Substitutions in a minibinder against a streptococcal lysozyme

The target was a GH25 family lysozyme from Streptococcus, possibly a single domain of it: AKVFYNPASPYSPSYYWLDVEDKTMSNMNEGVENFRAKLASLGAKNIGIYVGVYFMEEHSIDTGKFTSVWIPSYGSDSGFLESSPKTDLDYDIHQYTSKGKIAGFDHDLDINVISPLKNKEETFRKLFLKP

The starting design was a 78-residue minibinder: MPDWSIVNLGRRARERKSDEELERYEERAREVAAEAAEEGFDAEVRRVVIARPGEDVSPEAIERRSRRSIMLVPRRRR

Modelled complex:
């Protein structure tokens, strides 16, 4: 389908990701939680967070109420997977490069893998398919 | 590329592309998925929502964000 469909809620795509890369307010953890809670109050159930390990640690971002964690960690940003993020954080997706070359596109793309510690099919279903 | 790779448009491109450019990007992604399927690799195009803290979450904004948050995702052929 060209649009994620949920007849019970207009705010229910397969996943709703909060992109947390920049300090946009004085208390980032409070602001991030307030935004998550607002989405939840509007009916969103699948609310994940995209956040780097250093940013999370520097700003004490609590990822525990998000249903999925997506971590950018590029190494040398070579276009290829180098190593997994160094973290004890329970995450589903690792964005491993911003310089992906994919046949058919004339510009770089972000490329991601599901965590090597997760069942790939179960995680794919969690992130992109309805139960 | 590893199995189960997920591909997405980078943040700057998501923010800078016109509606027409995003439409062409999505069409191209569907063509790439179809070509991959012919070669025995199963892929499809999905929309998610990617928003920054404080952004508008009205139904209209959600729809707009989904067009900017298009992913090429793996799916095995049956």
């Amino acid at each position: 389908a060209k649009v994620f469909y949920n007849p019970a809620s207009p705010y229910s795509p397969s996943y709703y990701w909060l992109d947390v890369e920049d300090k946009t307010m004085s208390n980032m953890n409070e602001g991030v939680e307030n935004f998550r809670a607002k989405l939840a109050s509007l009916g969103a159930k699948n609310i994940g967070i995209y956040v780097g390990v250093y940013f999370m640690e520097e700003h004490s971002i609590d990822t525990g109420k998000f249903t999925s964690v997506w971590i950018p960690s590029y190494g040398s940003d070579s276009g290829f997977l180098e190593s997994s993020p160094k973290t004890d954080l329970d995450y589903d997706i690792h964005q491993y490069t911003s310089k992906g070359k994919i046949a058919g596109f004339d510009h770089d793309l972000d490329i991601n893998v599901i965590s090597p510690l997760k069942n790939k099919e179960e995680t794919f279903r969690k992130l992109f398919l309805k139960p | 590329m590893p199995d189960w790779s997920i591909v997405n448009l980078g943040r700057r491109a998501r923010e800078r592309k016109s509606d027409e450019e995003l439409e062409r990007y999505e069409e191209r992604a569907r063509e790439v998925a179809a070509e991959a399927a012919e070669e025995g690799f199963d892929a499809e195009v999905r929309r998610v929502v990617i928003a920054r803290p404080g952004e508008d979450v009205s139904p209209e904004a959600i729809e707009r964000r989904s067009r900017r948050s298009i992913m090429l995702v793996p799916r095995r052929r049956r």

The binder's strands paired with the target's backbone along Tyr15 to Asp19 and Asp110 to Asn112. Its helices faced the target's acidic Asp19, Glu21 and Asp22 and a loop bearing Phe105 and His107. None of these binders was made or tested, and all structures and binding effects are predictions. Each variant was built on the working design, the best so far, and compared with it.

The first variant was V7I+E63N. Binder Val7 lay against target Ile102 and Leu109, while Glu63 grazed target Val3. The predicted hold on the target was unchanged, and the working design stayed. Ile7 kept the same hydrophobic partners, and Asn63 made no lasting contact.

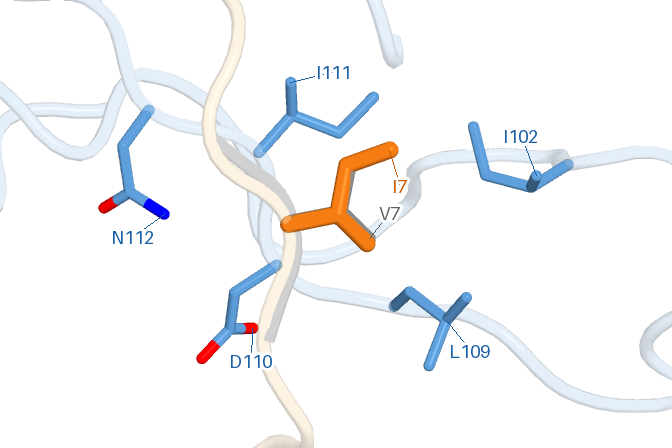
V7I near target Ile102 and Leu109, with the old side chain gray, the new one orange and target residues blue. In every panel, a dashed line is a polar contact in that particular model; some don't hold up in repeat predictions, and the text doesn't count them.

R28V replaced a binder arginine that rested on target Gly104 and Phe105 and hydrogen-bonded to the Gly104 backbone. This variant was predicted to bind about as strongly as the working design and was not kept. Valine preserved the packing without the hydrogen bond, suggesting that the bond was dispensable.

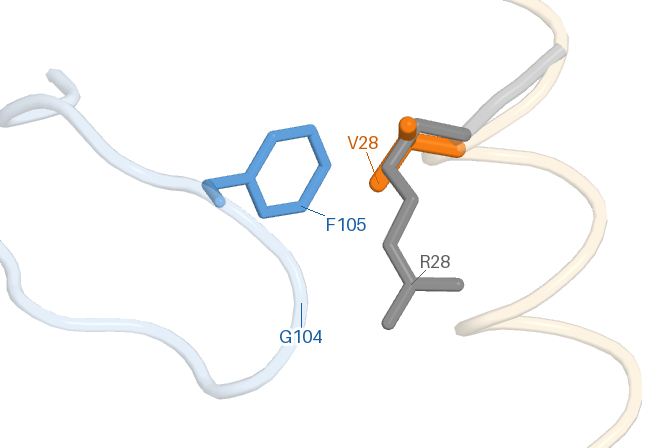
R28V beside target Gly104 and Phe105.

Y25R changed a binder tyrosine nestled against target Phe105 and His107. For predicted binding it was highly detrimental, and it was dropped. Arginine only brushed His107, and binder salt bridges to target Asp19 and Asp22 disappeared. A flexible, charged chain was probably a poor replacement for a ring among rings.

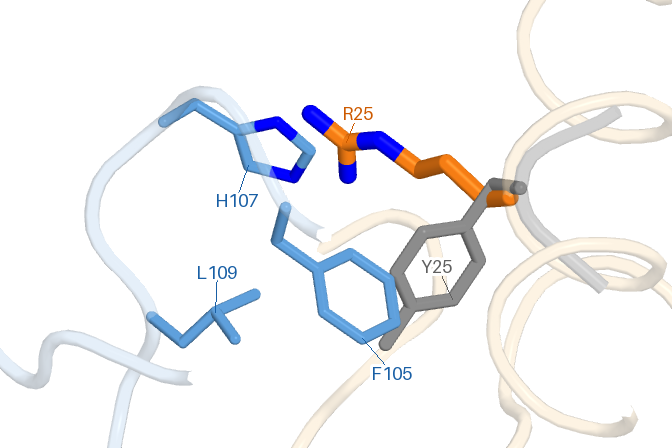
Y25R with target Phe105, His107 and Leu109.

V49L altered a binder strand residue that touched target Pro13 and Tyr16 and paired with the backbone of Tyr15 and Trp17. The prediction placed it below the working design, which was retained. Leucine kept all these contacts, so they do not explain the loss. Valine's beta-branched shape may simply suit a strand better.

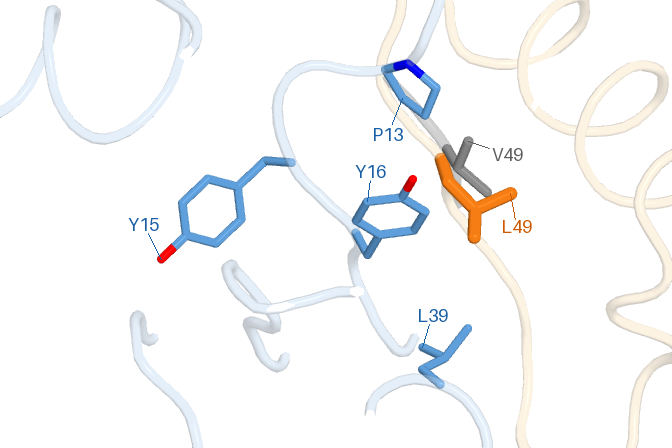
V49L among target Pro13, Tyr15, Tyr16 and Leu39.

In R11I+E55Y, binder Arg11 had formed salt bridges with target Glu21 and Asp22, and Glu55 had skimmed target Phe35. The computed outcome was a loss, and the pair was discarded. Ile11 found no stable partner, and Tyr55 remained peripheral. Removing a positive charge from an acidic patch was the likely cause, though neither substitution was tried alone.

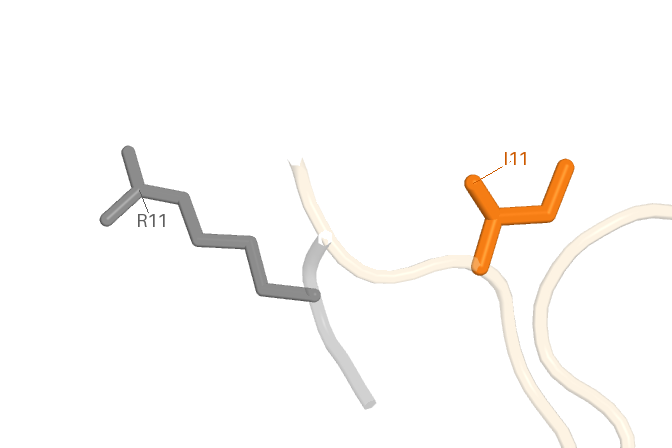
R11I, with the old binder laid onto the new pose and no target residue near enough to draw.

V32S+E63N changed binder Val32, which leaned on target Phe105, and Glu63, which grazed target Val3. When the pair was introduced, predicted binding held steady, and the working design stood. Ser32 hardly reached Phe105 and Asn63 had no regular partner, so both original contacts appeared minor.

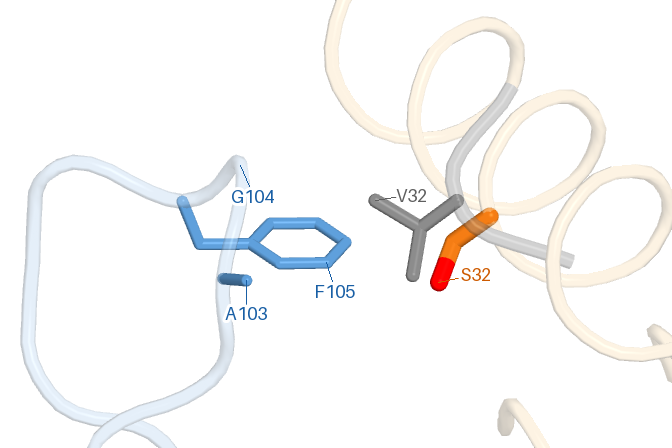
V32S near target Ala103, Gly104 and Phe105.

S5W enlarged a binder loop residue in light contact with target Tyr96 and Ile111 to Val113. The modelled hold was essentially unchanged, and the substitution was left behind. Tryptophan only brushed Ile111 and Asn112, apparently finding no pocket for its bulk.

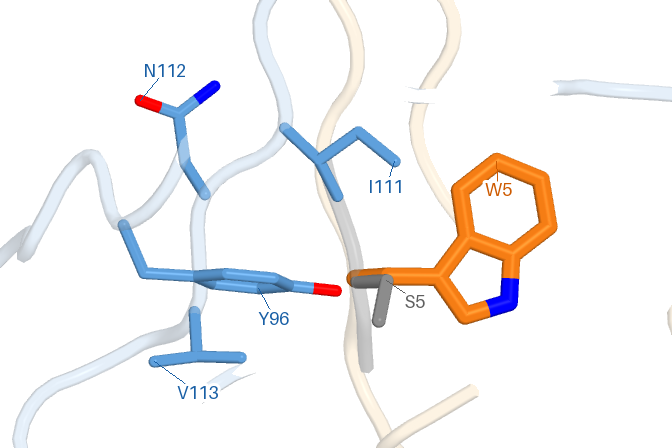
S5W near target Tyr96, Ile111, Asn112 and Val113.

P2Q+E63Q replaced binder Pro2, which sat against target Leu81, Tyr96 and Val113, along with Glu63 at the edge of target Val3. The variant was expected to bind about as well as the working design and was not adopted. Neither glutamine made a lasting contact, and binder Met1 lost its packing too, suggesting that the binder's N-terminal tip contributed little.

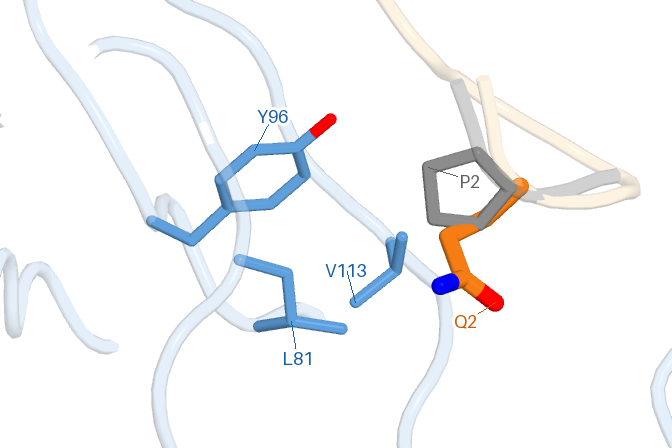
P2Q with target Leu81, Tyr96 and Val113.

V7L+K17V changed binder Val7, on target Ile102 and Leu109, and Lys17, which just reached target His107. The pair was detrimental to predicted binding and was set aside. Val17 gained packing on target Phe105 and His107, but Leu7 lost Ile102 and only skimmed Leu109. Leucine may have fitted this strand poorly, although its effect could not be separated from that of K17V.

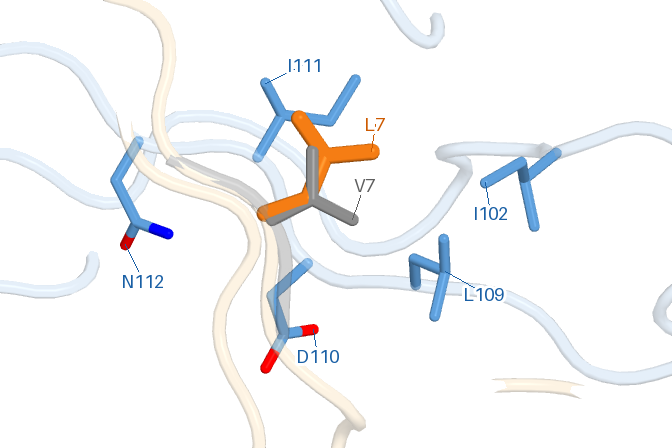
V7L near target Ile102, Leu109 and Asp110 to Asn112.

V7I+R47K paired the Val7 position, facing target Ile102 and Leu109, with binder Arg47, which lightly touched target Val3 and Ser14. The prediction put it level with the working design, which stayed. Ile7 kept valine's partners and Lys47 merely grazed Ser14, consistent with conservative exchanges.

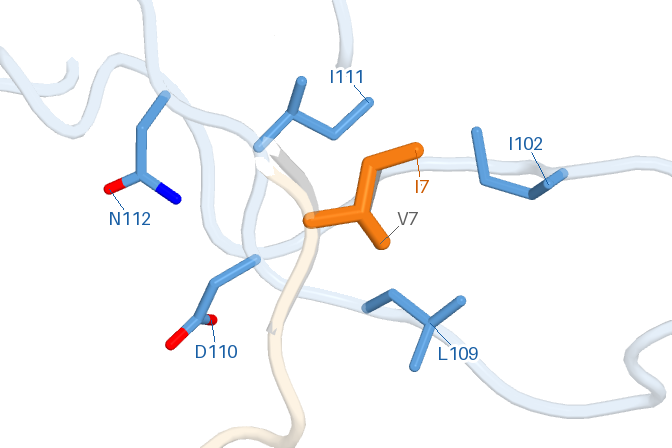
V7I beside target Ile102, Leu109 and Asp110 to Asn112.

N8E replaced a binder asparagine that lay against target Trp70 and Asp110 and hydrogen-bonded to Gln95, Asp110 and Asn112. The computed outcome was a large loss, and the variant was rejected. Glutamate kept the backbone pairing but lost the side-chain bond to Asp110, placing a negative charge beside it instead. Repulsion was the probable cause.

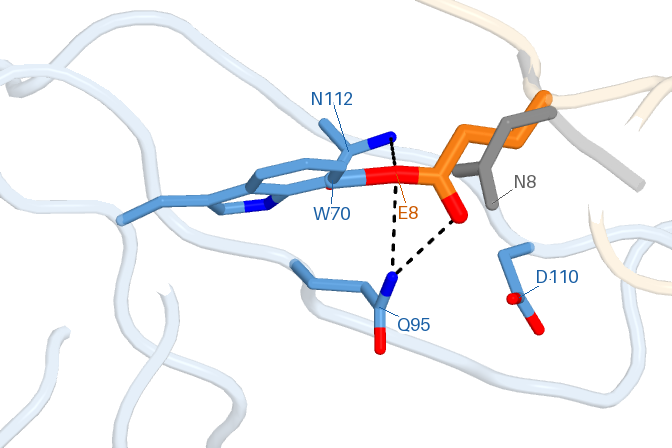
N8E among target Trp70, Gln95, Asp110 and Asn112.

V32P returned to the binder helix residue resting on target Phe105. With proline introduced, predicted binding held steady, and the working design was retained. Pro32 had no consistent target contact, again suggesting that packing from this position mattered little.

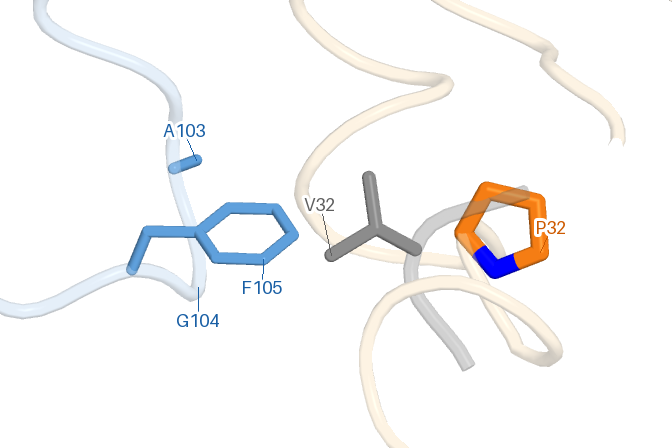
V32P near target Ala103, Gly104 and Phe105.

A13E+R47Y changed binder Ala13, which had no stable contact, and Arg47, which grazed target Val3 and Ser14. The predicted hold tightened, and this variant became the working design. Glu13 settled against target His107, while Tyr47 lay on target Tyr11 and formed hydrogen bonds with Ser14, including backbone pairing. Either new attachment, or both, could have supplied the gain.

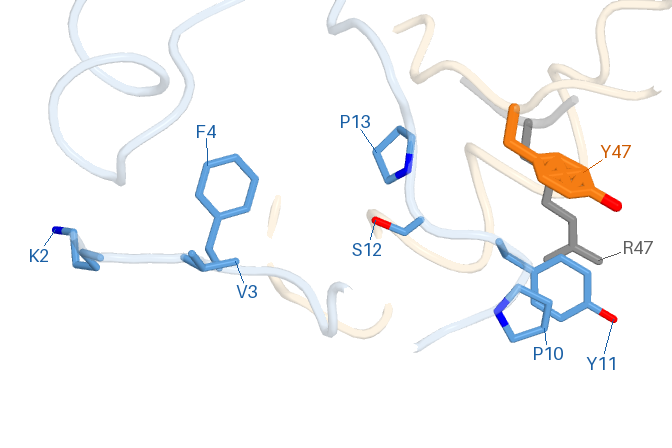
R47Y near target Val3, Phe4 and Pro10 to Pro13.

E13L+Y47A replaced binder Glu13, on target His107, and Tyr47, on target Tyr11 and Ser14. This variant was predicted to bind far more weakly than the working design and was dropped. Leu13 left His107 and only brushed target Asp19. Ala47 kept Tyr11 and the backbone pairing but lost another hydrogen bond to Ser14. Loss of the ring plausibly contributed, though the substitutions were not separated.

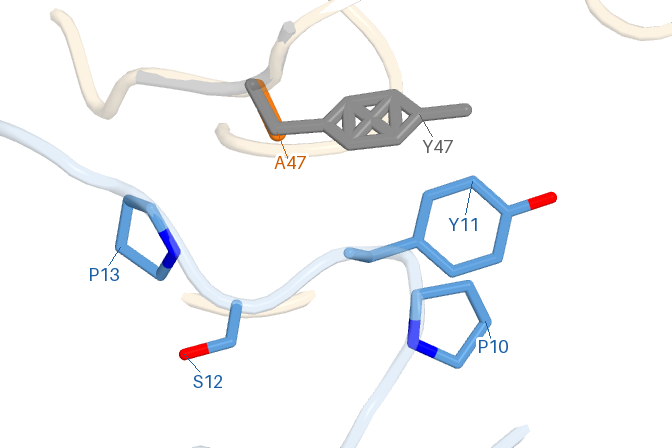
Y47A beside target Pro10, Tyr11, Ser12 and Pro13.

V7I was then tried alone, again replacing the binder valine on target Ile102 and Leu109. It was beneficial to predicted binding and joined the working design. Isoleucine kept those partners, and new packing appeared elsewhere, including binder Trp4 on target Ile114 and Ala29 on target Phe105. A slightly larger beta-branched side chain may have improved the fit. The earlier V7I variants, which were neutral, carried other substitutions and lacked A13E+R47Y, so the benefit may depend on context.

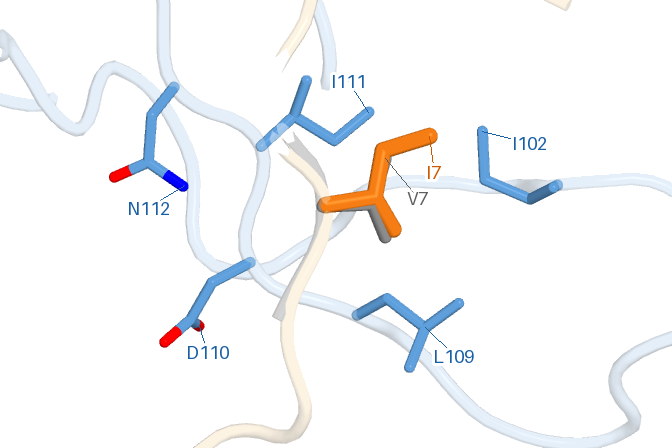
V7I with target Ile102, Leu109 and Asp110 to Asn112.

Y47I replaced the binder tyrosine, which now covered target Pro10 and Tyr11 and hydrogen-bonded to Ser14. The prediction placed it far below the working design, which was kept. Isoleucine retained the hydrogen bonds and the Tyr11 contact but traded Pro10 for Pro13. This suggested that the broad aromatic side chain mattered beyond backbone pairing.

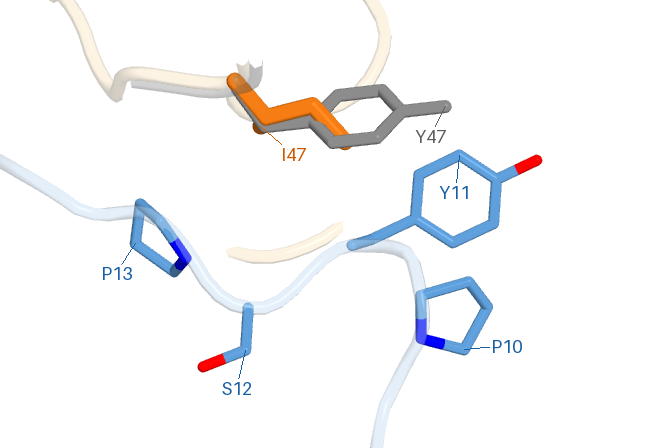
Y47I against target Pro10, Tyr11, Ser12 and Pro13.

The best design carried V7I+A13E+R47Y and was predicted to bind far better than the start, with a confidently modelled interface: MPDWSIINLGRRERERKSDEELERYEERAREVAAEAAEEGFDAEVRYVVIARPGEDVSPEAIERRSRRSIMLVPRRRR

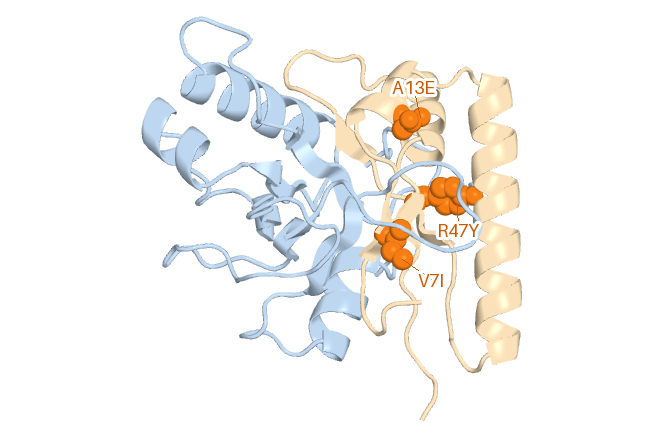
The final complex, with the target pale blue, the binder pale orange and the changed side chains as orange spheres.

The predictions favored a binder that paired its strands with the target's backbone and set tyrosines against ring-rich patches: Tyr25 on target Phe105 and His107, and Tyr47 on target Pro10 and Tyr11. They favored beta-branched residues on the strands, with Ile7 on target Ile102 and Leu109 and Val49 on target Pro13 and Tyr16, and a neutral hydrogen-bonding Asn8 beside target Asp110. Arg11 facing the target's acidic patch and Glu13 on target His107 were also favored, though only on evidence from paired substitutions. Binder positions 2, 5, 28, 32 and 63 tolerated the changes tried. The predictions argued against a negative charge beside target Asp110, removal of either tyrosine ring, and leucine at binder position 49 or, less certainly, position 7.